# Reading a minibinder's interface with a bacilliredoxin

Let's begin with the surface the binder covered. Our target was a bacterial bacilliredoxin of the BrxA/BrxB family, and the site ran from its N-terminal helix, across a cysteine-bearing loop, to a neighboring stretch of polar and charged residues.

The target sequence: MMSYEAYMSQVIQPMRDELTRVGFTELKTAEEVEKAFSEMKGTALVVVNSVCGCAAGLARPAVAYSINHEKKPDHLYTVFAGQDKEATAKAREYFEGYPPSSPSFALMKDGKIMTMIERHQIENNDLPTIAKLLTDAYDKYCG

The starting binder, 81 residues long: HGELYLSDPRVLRRVIRIIRRFMEAMRRRGYSGIGDPMVREFIRDLRRNPGMTAREAIEMFERIFIEDPEMYRVFRRLLRQ

Computed backbone of the complex, before any changes:
């Protein structure tokens, strides 16, 4: 059995890296989320990361593809559900009208949620469809 | 002291059953594909760690796999059975 620390470094860290390597800023504390969201100017995509297989096979790949779209968010943030519990809980306070969902994609503008692509929309669709949901949201809300 | 260890096959079977019931309960709630490959690996690791306690195994599962309030509520209910 891997220790919890080995699990974090060998299993969890690569899942974080999938997003940070493509430009996401990881928000790991409630204070980091509060600062990023309360000071937000423009649009942001917030990825609620997850250990779920649908995150690995669908959510993270789809978002990595989507940010190559001509219209895209000004800011790219991620919180890791389950792993960074306080950060995730703080982010969810800003997702007014949406129940907790992971993985999920929140599109925000000026510190307010505009729409969310929820877990059920991710796990029940294929990769091209999920990427299109993202790029359609970018076209609608991003500059 | 007073701990139930995974070296006891009955303890190991009980822990695995709790995890599997949780996964099934979540599948019925539309959480298809929740960490299935990782949960299978976690279960294999339990079988390779006879010195771990049931409490430690349950706590580790919760820390790794419980991501929202509904999952937490379902998991805690199953632990009470």
């Amino acid at each position: 059995m891997m220790s919890y620390e080995a699990y974090m470094s060998q299993v969890i860290q690569p899942m974080r890296d999938e997003l940070t390597r493509v430009g996401f800023t990881e928000l790991k504390t409630a204070e980091e989320v509060e600062k990023a969201f309360s000071e937000m100017k423009g649009t942001a995509l917030v990825v609620v990361n997850s250990v779920c297989g649908c995150a690995a096979g669908l959510a993270r790949p789809a978002v990595a593809y989507s940010i190559n779209h001509e219209k895209k968010p000004d800011h790219l943030y991620t919180v890791f559900a389950g792993q960074d519990k306080e950060a995730t809980a703080k982010a969810r306070e800003y997702f007014e009208g949406y129940p907790p969902s992971s993985p999920s994609f929140a599109l925000m503008k000026d510190g307010k949620i505009m729409t969310m692509i929820e877990r059920h929309q991710i796990e029940n669709n294929d990769l091209p469809t999920i990427a299109k949901l993202l790029t359609d949201a970018y076209d609608k809300y991003c500059g | 002291h007073g701990e139930l260890y995974l070296s006891d096959p009955r303890v190991l079977r009980r822990v695995i059953r709790i995890i599997r019931r949780f996964m099934e309960a979540m599948r019925r709630r539309g959480y298809s594909g929740i960490g299935d490959p990782m949960v299978r690996e976690f279960i294999r690791d339990l079988r390779r760690n006879p010195g771990m306690t049931a409490r430690e195994a349950i706590e580790m599962f919760e820390r790794i796999f419980i991501e929202d309030p509904e999952m937490y509520r379902v998991f805690r209910r199953l632990l009470r059975q």

Every structure here, and every rise, fall or tie in binding, was a computational estimate rather than a measurement. Each candidate was compared with the parent, meaning the best design up to that point.

## Around the target's Val51 and Met15

Y72E was a predicted gain for binding. This position, in the binder's fourth helix, had no lasting contact with the target as either tyrosine or glutamate, and binder Ser32 even lost a backbone hydrogen bond to target Arg119. The contacts didn't explain the gain, but Glu72 was carried forward.

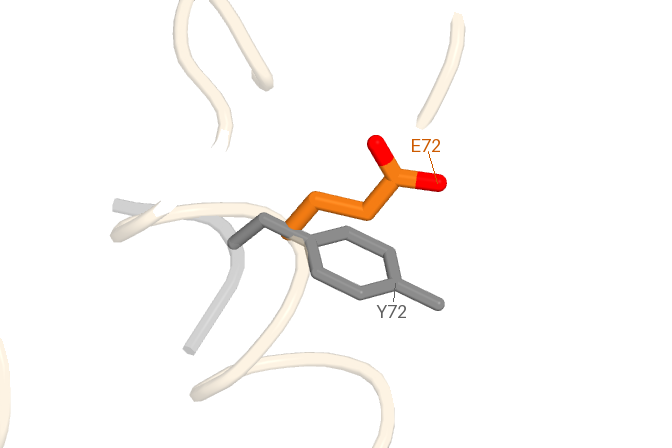
Here is Y72E, with no target residue near enough to draw; close-ups show the old side chain in gray, the new in orange and target residues in blue. Each close-up shows one of several predicted models, with close polar atoms joined by dashes; the text follows the consensus of the predictions, so the two can differ.

What F65I did, basically, was reduce predicted binding. In the binder's third helix, Phe65 had rested against target Val51. Isoleucine made no steady contact, and binder Met38 also came away from target Met15. Presumably the shorter, branched side chain lacked the ring's reach, so Phe65 stayed.

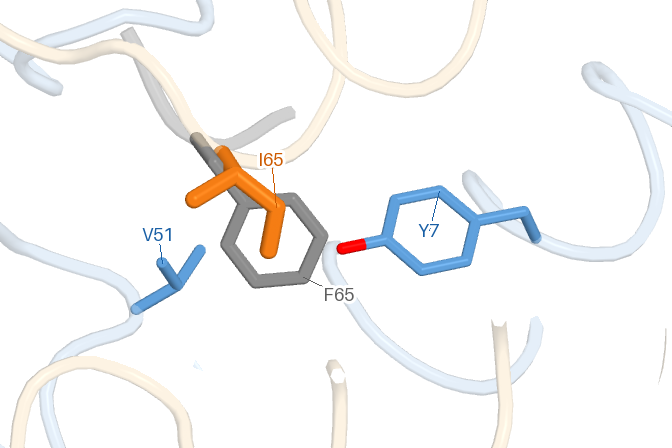
F65I is shown with target Tyr7 and Val51.

The set M38Y+F65Y+I66Y underperformed the parent in predicted binding and was dropped. In the binder's second helix, Met38 had touched target Tyr7, Met15 and Val51, whereas tyrosine touched Val11 and Met15. Binder Tyr65 still met Val51, while loop residue 66 traded its backbone hydrogen bond to target Lys85 for packing. Either rearrangement might have hurt, as might the added hydroxyl at 65.

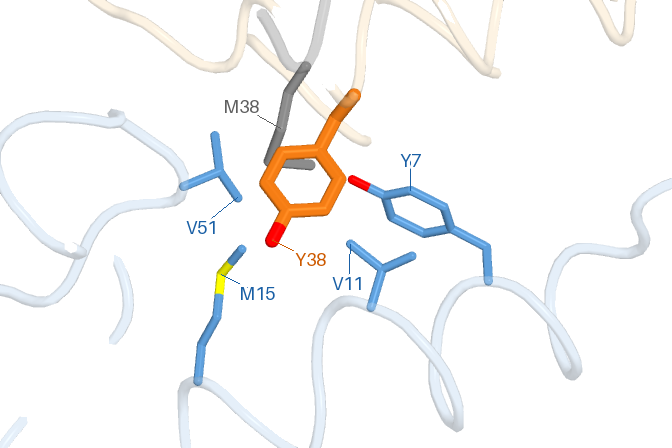
M38Y appears among target Tyr7, Val11, Met15 and Val51.

As for E24R+E41R, predicted binding improved, and both swaps joined the parent. Neither glutamate had held on to the target. Arg24, in the binder's first helix, stayed clear too, while Arg41, in the second, only grazed target Val11, and binder Met38 lost its contact with target Val51. The shift toward positive charge may have helped, but direct contacts offered little explanation.

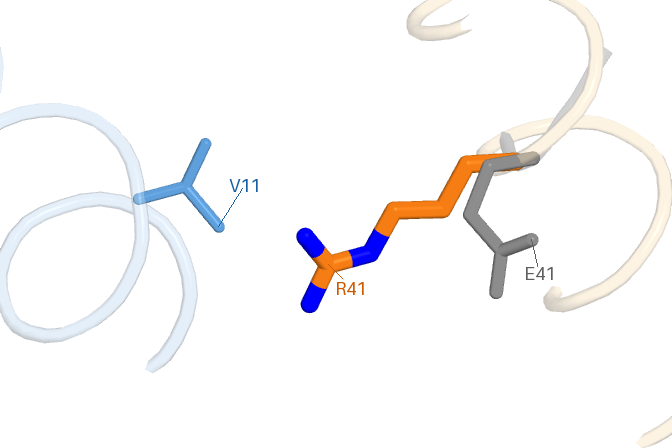
Here we see E41R beside target Val11.

## The target's cysteine loop and first helix

Judged against the parent, the G33Q+I66Q candidate's modelled hold was neither firmer nor looser. Both swaps lay in binder loops. Gly33 had only brushed target Arg119, whereas glutamine lay against Cys52. Binder Gln66 kept the backbone hydrogen bond to target Lys85, which also gained a salt bridge from binder Glu72. Those additions brought no clear benefit, and the parent stood.

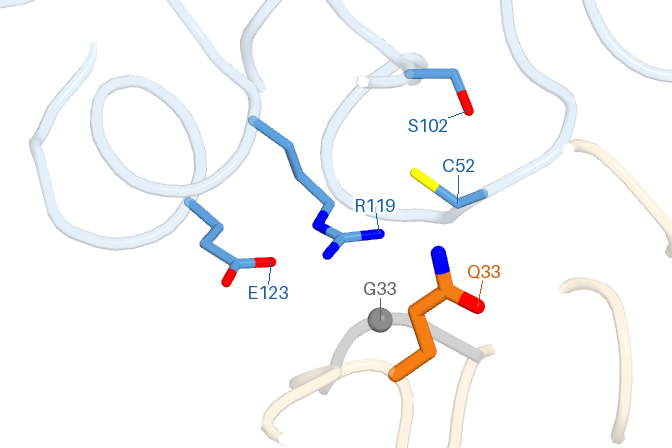
G33Q is drawn with target Cys52, Ser102, Arg119 and Glu123.

D36E+M38E+I64F was a large loss for predicted binding and went no further. In the binder's second helix, Asp36 had touched target Cys52 and hydrogen-bonded to the Gly53 backbone; the longer glutamate did neither. Binder residue 38 moved from target Met15 to Val51, placing a charge against a nonpolar side chain. In the third helix, Phe64 kept Ile64's contact with target Tyr7 and added Tyr4, Met8, Ile12 and Gln83, though the backbone bond to Gln83 now came from binder Arg63. Broader packing didn't rescue this combination, and no single swap could be blamed.

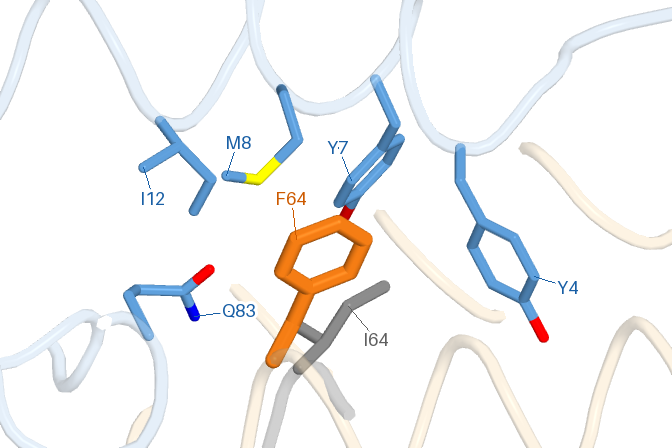
I64F sits among target Tyr4, Tyr7, Met8, Ile12 and Gln83.

What R63Y did, essentially, was leave predicted binding as it was. Arg63, in the binder's third helix, had leaned on target Tyr4, and tyrosine reached Met8 as well. Arginine's long hydrocarbon stem apparently served about as well as a ring, and it stayed.

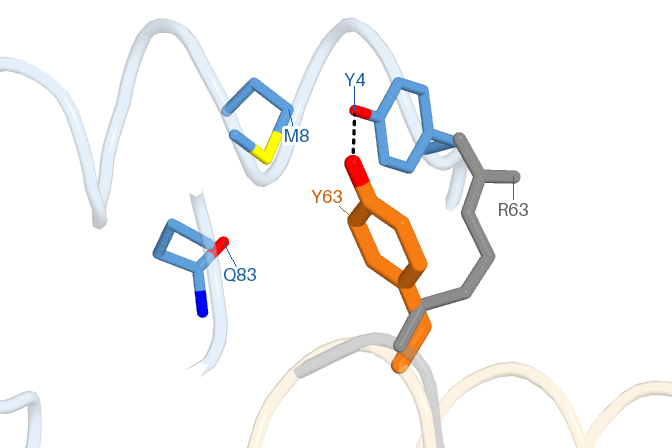
R63Y is shown alongside target Tyr4, Met8 and Gln83.

The pair D36P+I58L fell short of the parent in predicted binding and was set aside. Binder position 58, in the third helix, had no steady contact either way. Proline lost Asp36's contacts with target Cys52 and Gly53, although binder Met60 picked up target Tyr4. Since glutamate had lost them too, aspartate's short polar side chain may have particularly suited this loop.

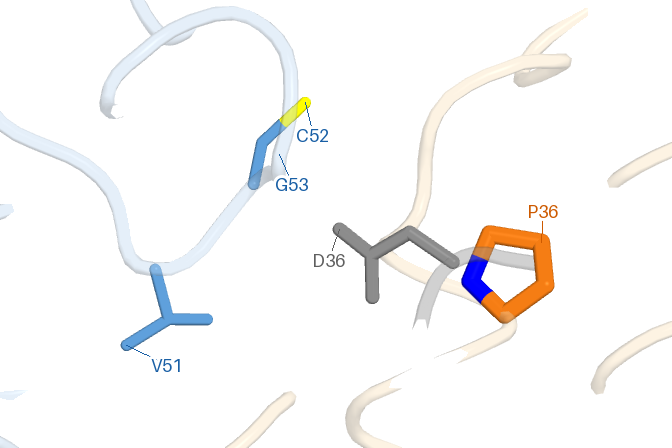
D36P appears with target Val51, Cys52 and Gly53.

## From the target's N-terminus to its polar patch

With L46V+M60W+E62W, predicted binding improved, and all three swaps were carried forward. In the binder's third helix, Met60 had touched target Met2 and Tyr7; tryptophan spread over Met1, Ser3, Tyr4 and Tyr7. Binder Glu62 had scarcely reached target Lys85, whereas tryptophan lay against it and made a backbone hydrogen bond. In the second helix, Val46 lost leucine's contact with target Met2. Binder Phe42, Asp45 and Met52 also left Met2, and Asp45 gained target Tyr7. The broad rings plausibly helped by covering more surface, though this candidate alone couldn't establish that.

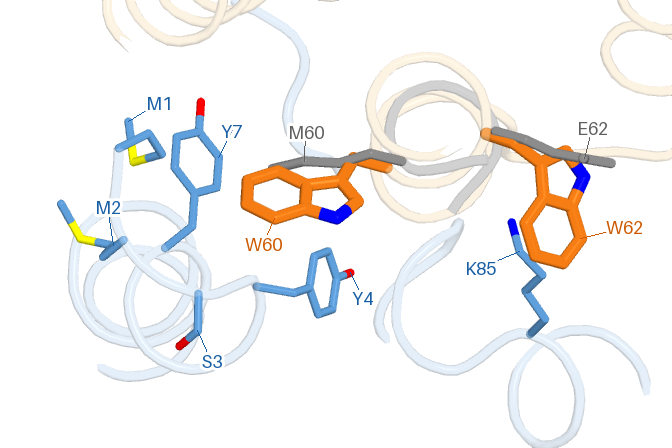
M60W+E62W is shown with target Met1, Met2, Ser3, Tyr4, Tyr7 and Lys85.

Against that new parent, the D68Y candidate's computed hold was looser. The binder's loop residue Asp68 had touched target Pro100. Tyrosine kept that contact, added Ser101 and hydrogen-bonded to the Ser102 backbone, so the contacts didn't account for the loss. Perhaps the negative charge mattered near the target's arginines. Asp68 stayed.

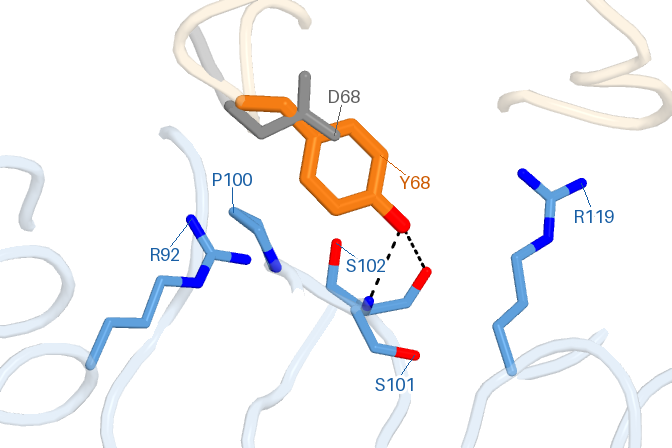
D68Y is drawn with target Arg92, Pro100, Ser101, Ser102 and Arg119.

M38Q+E67K was a severe loss for predicted binding and was discarded. The candidate couldn't be placed reliably on the target, so we had only the old contacts to read. Binder Met38 had rested on target Met15. The binder's loop residue Glu67 had hydrogen-bonded to target Ser50, Ser102 and the Val51 backbone, nestled against Ser50 and Ala81, and bonded to Arg92 through its own backbone. Lysine's charged tip can't accept hydrogen bonds, which made it a likely culprit, though the polar swap at 38 may have contributed.

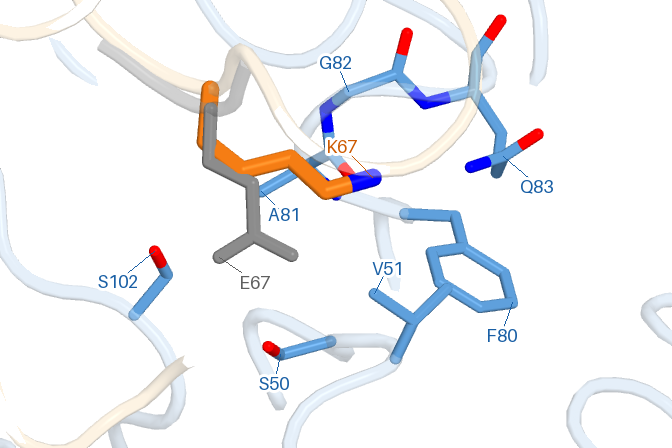
E67K, with the candidate laid onto the earlier design's pose, appears with target Ser50, Val51, Phe80, Ala81, Gly82, Gln83 and Ser102.

What G35N+W60M did was weaken predicted binding, so the parent stood. In a binder loop, Asn35 reached target Cys52 and Gly53 and bonded to the Val51 backbone, where glycine had made no steady contact. Binder Met38 also regained Val51. But Met60 kept only Tyr4 from tryptophan's patch, and binder Asp45, Asn49 and Ile64 lost packing against target Tyr7, Met1 and Tyr4, respectively. Those losses probably outweighed the new contacts.

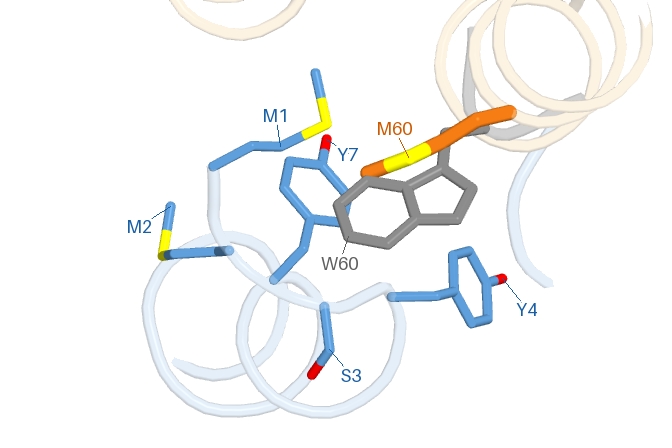
Here is W60M beside target Met1, Met2, Ser3, Tyr4 and Tyr7.

The pair R63S+I66Y ranked far below the parent in predicted binding and was dropped. Binder Ser63 still touched target Tyr4, adding a hydrogen bond to it and a backbone bond to Gln83. Binder Tyr66 lay against target Gly82 and Lys85 but again lacked the backbone bond to Lys85. Binder Trp62 lost that lysine entirely, and Ile64 lost target Tyr4. A bulky ring at 66 may have disturbed this region, although it was never tested alone.

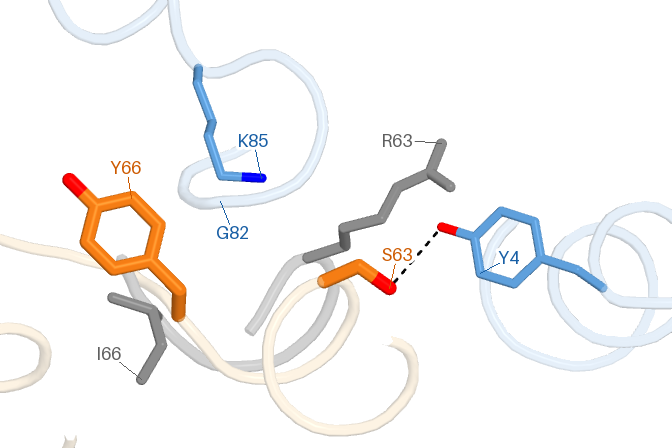
R63S+I66Y is shown with target Tyr4, Gly82 and Lys85.

## The binder's second helix and the loop before it

When it came to R48M, predicted binding was essentially unaffected. Arg48, in the binder's second helix, had only skimmed target Met1, and methionine found no steady partner. There was apparently little to lose, and the swap wasn't kept.

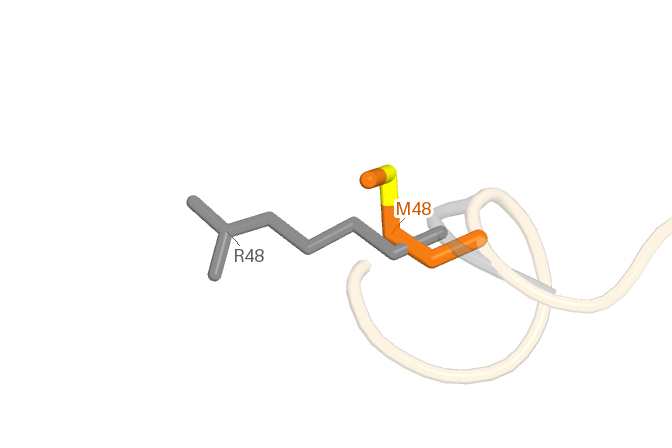
R48M appears with no target residue close enough to draw.

Beside the parent, the V46L candidate's modelled hold was about equally firm, so Val46 remained. Neither side chain engaged the target steadily, though with leucine, binder Asp45 and Trp60 lost their contacts with target Tyr7. This reversal suggested that the earlier three-swap gain had come from one or both tryptophans.

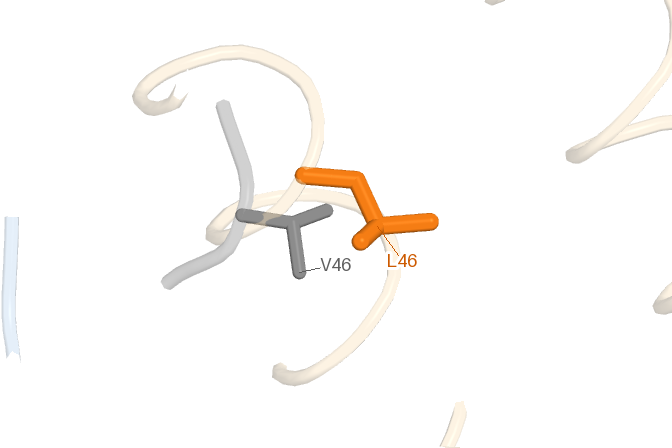
V46L is shown without target residues, none being near enough.

G33M was neutral for predicted binding and wasn't adopted. The binder's loop glycine had just brushed target Glu123, and methionine made no lasting contact. As with glutamine, a longer side chain here seemed to offer little.

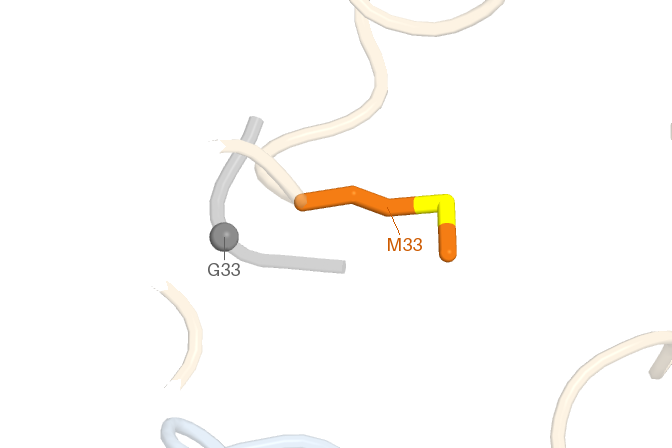
G33M is shown with the old binder laid onto the new pose and no target residue near enough to draw.

## The whole interface

The best design carried E24R+E41R+L46V+M60W+E62W+Y72E. It was predicted to bind far better than the start, with a confidently modelled interface.

Its sequence: HGELYLSDPRVLRRVIRIIRRFMRAMRRRGYSGIGDPMVRRFIRDVRRNPGMTAREAIEWFWRIFIEDPEMERVFRRLLRQ

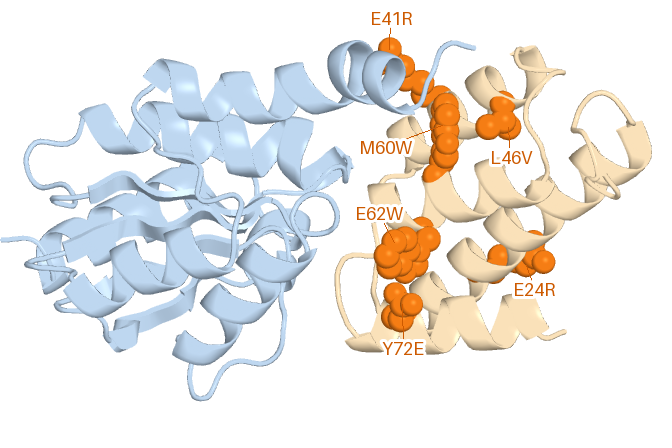
The final complex shows the target in pale blue, the binder in pale orange and the side chains that differ from the start as orange spheres.

So what did this target want? The predictions favored broad nonpolar packing, with binder Trp60 and Ile64 over target Tyr4 and Tyr7, binder Phe65 reaching target Val51, and a flexible Met38 against target Met15. On the polar side, they favored binder Glu67 among target Ser50, Val51 and Ser102, a short Asp36, an acidic Asp68, and backbone bonds from binder Trp62 and Ile66 to target Lys85. Binder Glu72 and the Arg24 and Arg41 pair were favored for less obvious reasons, while positions 33, 46 and 48 tolerated the swaps tried.

The predictions argued against isoleucine at binder position 65 and tyrosine at 68. With less certainty, because those swaps came in groups, they also disfavored reversing the charge at 67, putting tyrosine at 66, or giving 38 a more polar side chain. Extra contacts often failed to pay when established ones were lost along the way.